The site posed a mixed chemical problem: loops rich in proline, glycine and cysteine, offering small nonpolar surfaces and backbone groups, lay among acidic side chains that are costly to bury without a partner. It belonged to a rhodanese domain-containing protein from Taibaiella, and the binder was an 84-residue helical miniprotein. All structures and outcomes here were computed, and none came from an experiment.

Target sequence: MRILRNTGCYLLLLLLTTGIQATAQSAKGTGKWKAEQLISPEILAARIQSGEAANMLILNTGPVEDIPGAVHIGEVEKSANVKKLARFLDDQPRDKEIVIYCGCCPLSGCPNIEPAYKKLAQMKFTNFKILNMPQDLQEDWIDKGYPMPAKK

Starting binder: DPYDEYLEELYYTLKTMYNDLRYHYFKKYQYYEDLAEYGGGDKEYYEEMADIYENIYDFYKELMFYYQQLLHEVRAEMAAKAAQ

This is the structural model for those sequences.
Amino acid sequence: MRILRNTGCYLLLLLLTTGIQATAQSAKGTGKWKAEQLISPEILAARIQSGEAANMLILNTGPVEDIPGAVHIGEVEKSANVKKLARFLDDQPRDKEIVIYCGCCPLSGCPNIEPAYKKLAQMKFTNFKILNMPQDLQEDWIDKGYPMPAKK
Amino acid sequence: DPYDEYLEELYYTLKTMYNDLRYHYFKKYQYYEDLAEYGGGDKEYYEEMADIYENIYDFYKELMFYYQQLLHEVRAEMAAKAAQ
Repeated sequence: MRILRNTGCYLLLLLLTTGIQATAQSAKGTGKWKAEQLISPEILAARIQSGEAANMLILNTGPVEDIPGAVHIGEVEKSANVKKLARFLDDQPRDKEIVIYCGCCPLSGCPNIEPAYKKLAQMKFTNFKILNMPQDLQEDWIDKGYPMPAKK
Repeated sequence: DPYDEYLEELYYTLKTMYNDLRYHYFKKYQYYEDLAEYGGGDKEYYEEMADIYENIYDFYKELMFYYQQLLHEVRAEMAAKAAQ
């Protein structure tokens, strides 16, 4: 595809930013995660290292490796794994502290979070967050030196 | 190393581009999956459309992972050189 050729198009976008801000707010409602829905890797890593994560449920809803103590659900981009998640969650207290993570891809465009998040909300869970790995597990967890399971 | 920096930028751009395409077609897949489950219309048609978009989505998913792996490798090499 040919690019839209004109510097005038870019200048128009800049000049119309106030109006576009209103439309950008509408677009934010299509899957952008708010800060209150997120938990930082540093905080979760600290809780794992101190043993405080034993009271929480960490769910791997993506295709990447398990972090310590995680339950491996698998890629919830597939409906079969959403059903697997639901079966696992059915016996859990609805106030259980839960963290879900994908780690496969940029969080802003990860198809392995929204289906799990919606399922948790649908099942009336009240205490769940997304692990904030903006790029992927390698860059935002492993390369930061955060804990990984020991090799057997 | 200017060649490593060039490759890093290239692979990051391609990873990001293919992930945006992956996500776009995942949303189309989701739309038709929801219609197949809850829609009052032609369920067989909605399932067929969902299958088509899933195939397109899976194609871009493989490309995104391919360039993500290349990006991780070049960054690891750059980090190793910087530690010398």

Each variant mutated the incumbent, the best binder so far, and was compared with it.

## Y57K and Q68R

On the binder's second helix, Tyr57 hydrogen-bonded to target Glu77, while Gln68 touched target Asp136 and the Cys104 backbone. The variant ranked higher and became the incumbent. In a shifted pose, Lys57 formed a salt bridge with Glu77, and Arg68 formed one with Asp136 while bonding to the Gly103 and Cys104 backbone. Positive charge plausibly suited these acids, though neither mutation was tested alone.

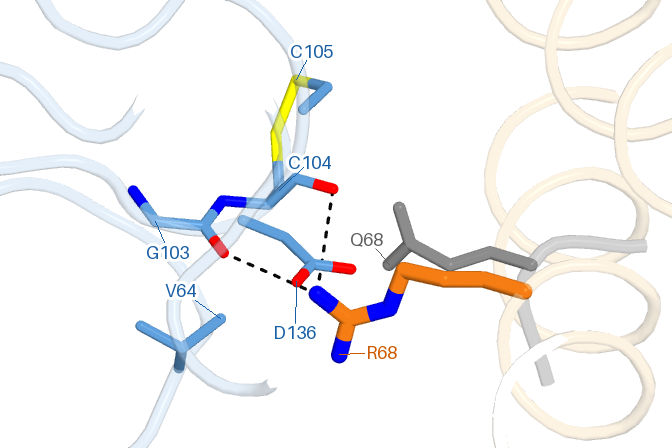
Q68R beside target Gly103, Cys104 and Asp136, with the old side chain gray, the new orange and the target blue. In every panel, a dashed line is a polar contact in that particular model; some don't hold up in repeat predictions, and the text doesn't count them.

## F26W

Phe26, on the first helix, rested against target Glu77 and Pro111. Its replacement was predicted to be harmless, leaving the incumbent in place. Trp26 kept both contacts, reached target Pro115 and bonded to the Glu77 backbone, so the larger ring apparently fitted without offering an advantage.

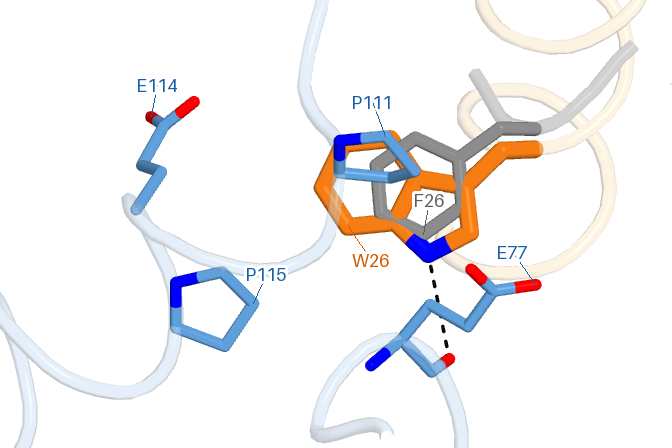
F26W near target Glu77, Pro111 and Pro115.

## R22I and H72A

Arg22, on the first helix, paired with target Glu77 and lay against Pro111; His72, on the second, bonded to target Asp136 and touched Gln138. Predicted affinity fell sharply. No reliable binding arrangement emerged, perhaps because polar anchors to two separate acids disappeared together.

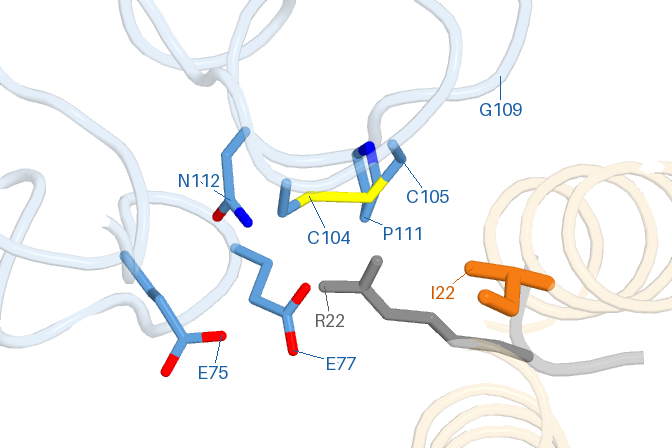
R22I near target Glu77 and Pro111.

## R22I and F26L

Arg22 and Phe26 both contacted target Glu77 and Pro111. Changing them together was predicted to be very harmful. Again the binder could not be placed confidently. Arg22's loss was a shared suspect, but it was never isolated.

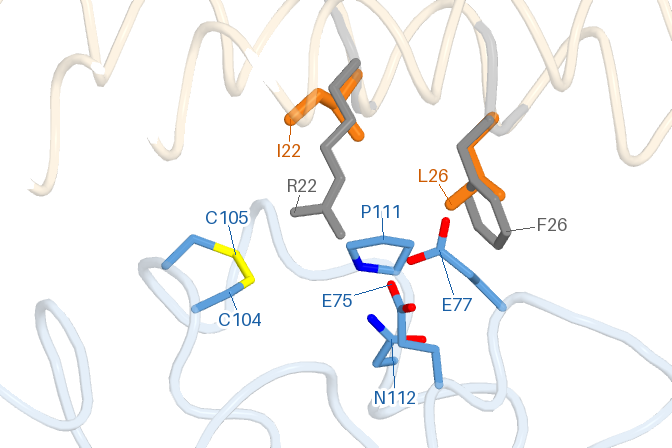
R22I and F26L near target Glu77 and Pro111.

## F65L

Phe65, on the second helix, lay against target Pro63 and Cys104. This variant ranked far lower. Leu65 retained only Pro63, the pose shifted, and binder Arg68 and His72 lost their bonds to target Asp136. The ring may have helped seat this helix.

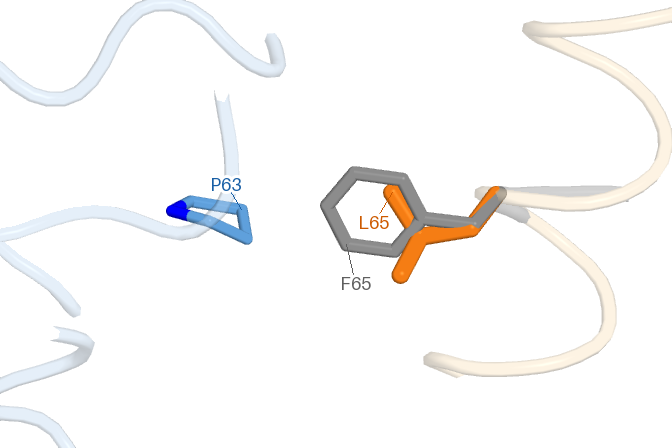
F65L beside target Pro63.

## Y23R and L71E

Tyr23 covered target Gly109 and Cys110, while Leu71 grazed target Glu139. The variant was inferior by the score. Arg23 kept Gly109 but approached target Lys32, and Glu71 sat near Glu139. Either meeting of like charges could have contributed.

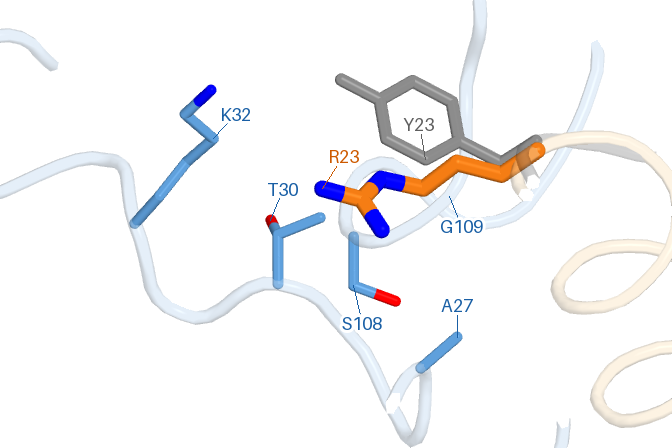
Y23R near target Lys32 and Gly109.

## F26Y

The incumbent's Phe26 still leaned on target Glu77 and Pro111. With tyrosine there, predicted affinity held roughly steady, and the incumbent stayed. Tyr26 made the same contacts, suggesting that its hydroxyl added little.

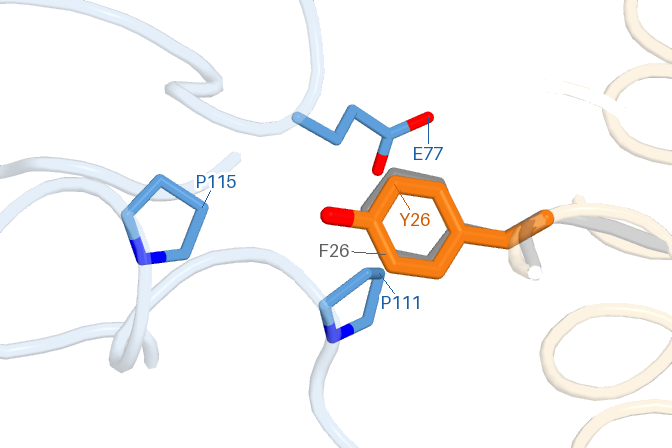
F26Y near target Glu77, Pro111 and Pro115.

## Y29H and H72V

Tyr29 brushed the target around Glu77, and His72 engaged target Asp136 and Gln138. The pair ranked lower. Neither new residue kept a consistent contact. Losing histidine's hydrogen bond, which valine's side chain cannot make, was the likelier cause.

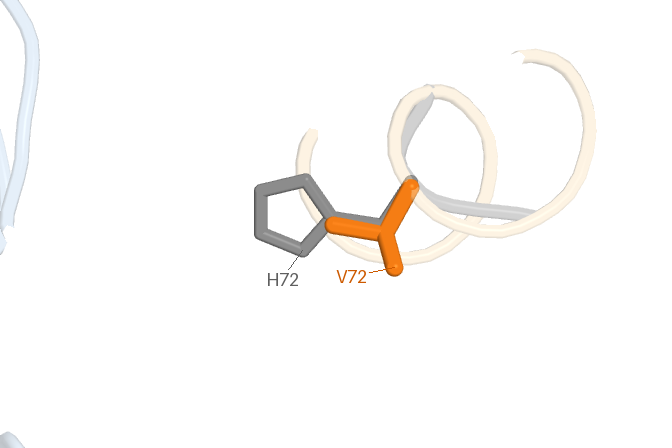
H72V, with no target residue close enough to draw.

## K57R and F65L

Lys57 paired with target Glu77, and Phe65 touched target Pro63 and Cys104. Predicted affinity dropped steeply. Arg57 kept the salt bridge and added a backbone bond, but Leu65 again lost Cys104. Since F65L alone was similarly costly, arginine was not necessarily at fault.

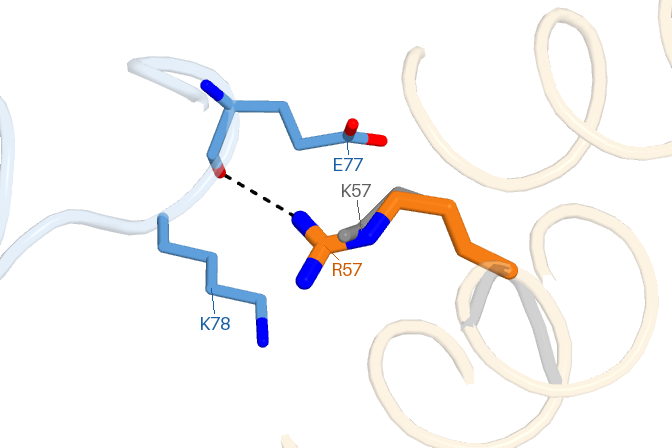
K57R near target Glu77 and Lys78.

## Y12F and F65L

Tyr12 only skimmed target Gln135, whereas Phe65 sat against target Pro63 and Cys104. By the score, the variant was far inferior. Phe12 remained marginal, and Leu65 had no lasting target contact, again pointing to the missing ring at 65.

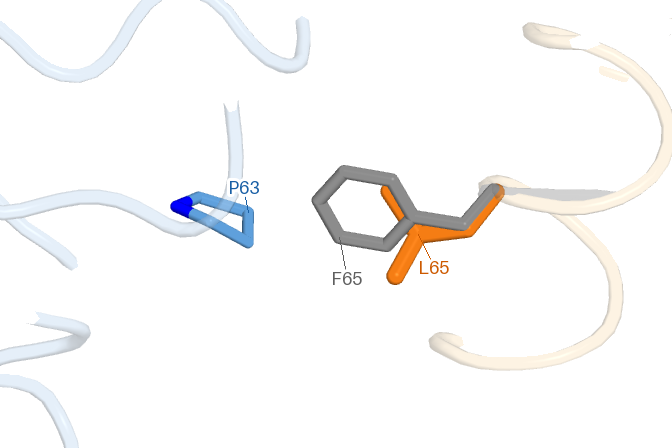
F65L near target Pro63.

## R22V and D58N

Arg22 engaged target Glu77 and Pro111, while binder Asp58 sat near Glu77's like charge. These mutations were predicted to be strongly harmful. Val22 scarcely reached Pro111, Asn58 grazed Glu77, and binder Asn19 lost its bond to the target Gly109 backbone. Any relief of repulsion was probably outweighed by shortening residue 22.

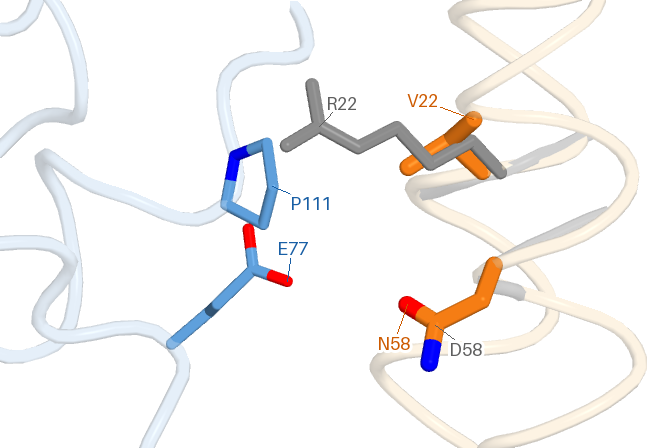
R22V and D58N near target Glu77 and Pro111.

## R22Y

This mutation also replaced the arginine spanning target Glu77 and Pro111. Predicted affinity rose, making this variant the incumbent. Tyr22 hydrogen-bonded to Glu77 and pressed against both residues, while binder Lys61 gained a salt bridge to Glu77. Position 22 therefore needed no charge; a ring against proline, tipped with a hydrogen-bond donor, seemed to serve better.

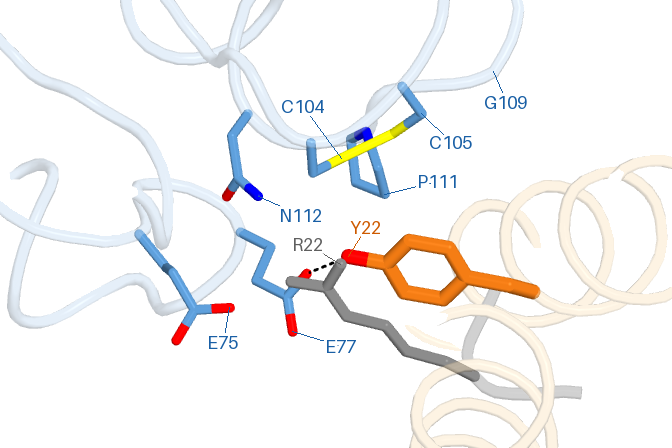
R22Y beside target Glu77 and Pro111.

## K15R and Y29F

On the first helix, Lys15 lightly touched target Cys105, Pro106 and Gln135, and Tyr29 grazed target Glu77. The variant was superior by the score and was carried forward. Arg15 settled against Pro106 and bonded to Gln135, while Phe29 stayed peripheral. Arginine's broad, hydrogen-bonding tip was the likelier contributor, although the pose shifted and the mutations were not separated.

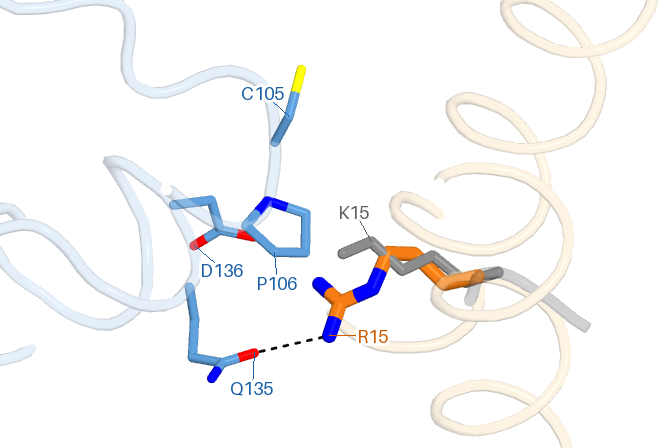
K15R near target Pro106 and Gln135.

## Y22F and R68L

Tyr22 bonded to target Glu77 and touched Pro111, and Arg68 bonded to the target Cys104 backbone. The variant ranked lower. Phe22 preserved the packing, while Leu68 barely met Cys104 and Asp136. Both hydrogen bonds vanished, and either could have mattered.

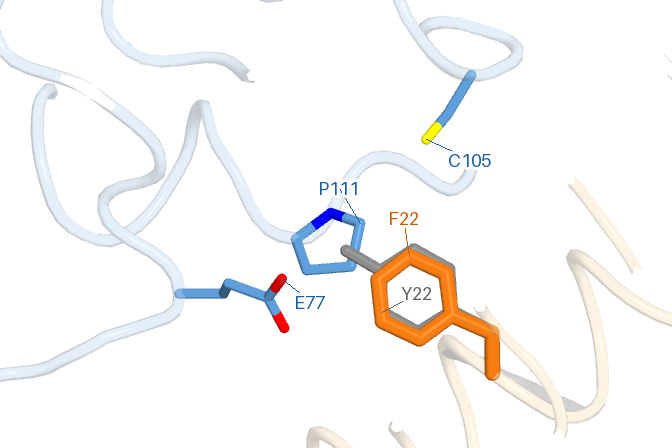
Y22F beside target Glu77 and Pro111.

## N19L and M64Y

Asn19 touched target Pro106 and bonded to the Gly109 backbone; Met64 rested on target Cys105. Predicted affinity fell a long way. The binder adopted a different pose, with Leu19 against Cys104 and Cys105, and Tyr64 bonded to the Cys104 backbone. Losing asparagine's anchor or adding tyrosine's bulk may have displaced it.

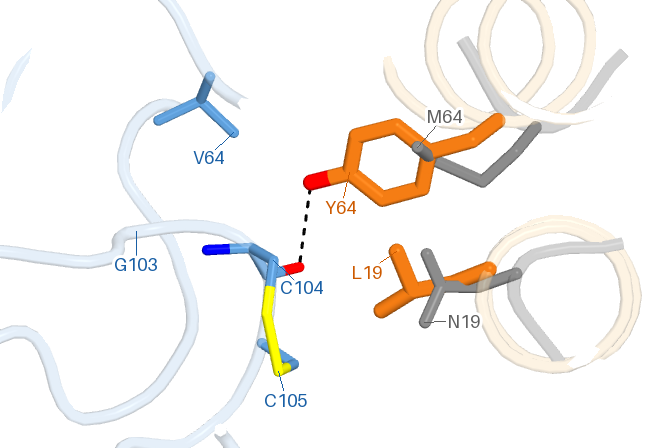
N19L and M64Y near target Cys104 and Cys105.

## E9M

Glu9, early in the first helix, had no regular partner on the target. The mutation was predicted to be harmless and was not kept. Met9 found no partner either, consistent with a position outside the interface.

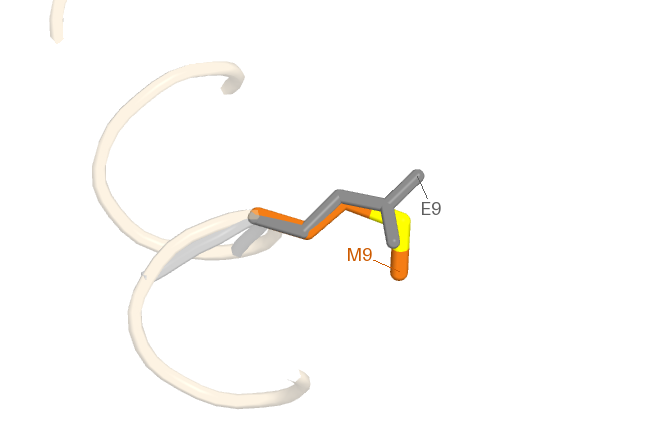
E9M, with no target residue near enough to show.

## Y22W and F26L

Tyr22 and Phe26 shared target Glu77 and Pro111. This pair ranked much lower. Trp22 kept Pro111 but exchanged Glu77 for Cys104, while Leu26 retained its partners. The lost Glu77 bond and shifted pose offered an explanation, though leucine could not be cleared.

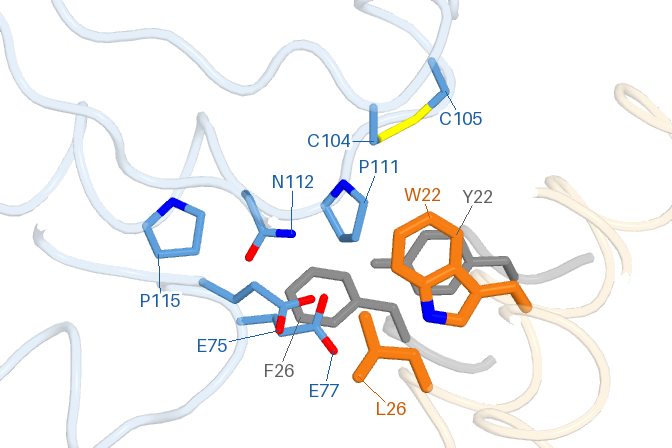
Y22W and F26L near target Glu77, Cys104 and Pro111.

## Y12T and F26Q

Tyr12 now lay against target Gln135, and Phe26 against target Glu77 and Pro111. The mutations were predicted to be harmful. Thr12 fell out of contact, while Gln26 kept its partners and bonded to the Glu77 backbone. Losing either aromatic surface might have accounted for the decline.

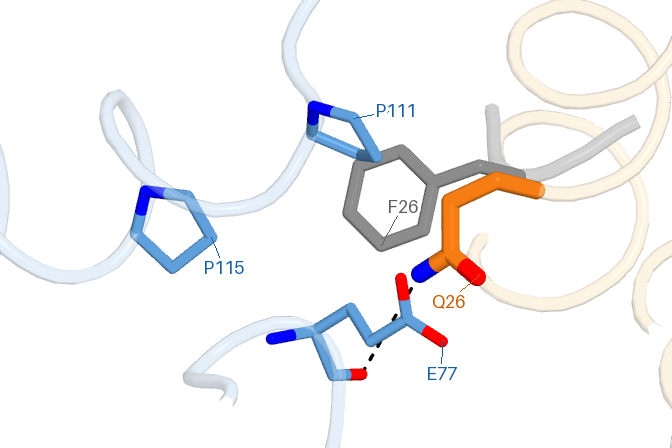
F26Q near target Glu77, Pro111 and Pro115.

The best design carried Y57K, Q68R, R22Y, K15R and Y29F. It ranked far higher than the start, with a confidently predicted interface.

Final binder: DPYDEYLEELYYTLRTMYNDLYYHYFKKFQYYEDLAEYGGGDKEYYEEMADIYENIKDFYKELMFYYRQLLHEVRAEMAAKAAQ

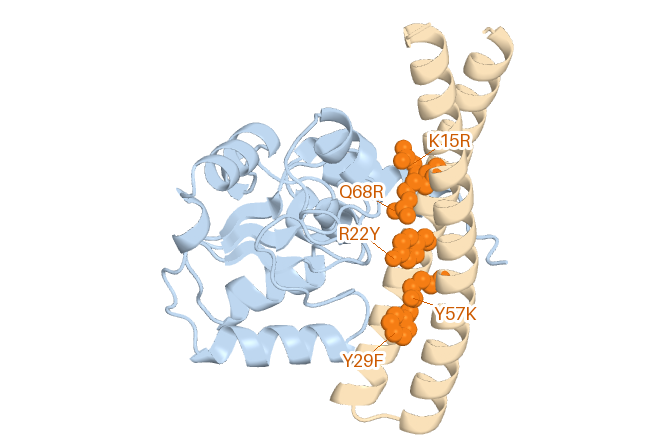
The final complex, with the target pale blue, the binder pale orange and mutated side chains as orange spheres.

The predictions favored binder rings along the target's loop from Gly109 to Pro111: tyrosine at 22, also bonding to target Glu77, tyrosine at 23, and any of phenylalanine, tyrosine or tryptophan at 26. They also favored Phe65, although it lacked a steady contact in the final model and may have acted indirectly.

Around these rings, the preferred design met target acids with binder Lys57 and Lys61 at Glu77, His72 at Asp136 and Arg75 at Glu139. Binder Asn19 and Arg68 hydrogen-bonded to loop backbone, and Arg15 reached target Pro106 and Gln135.

The clearest thing to avoid was leucine at 65. Paired mutations argued more tentatively against short branched residues or tryptophan at 22, nonaromatic residues at 26, nonpolar replacements at 19, 68 and 72, and new charges facing like charges on the target.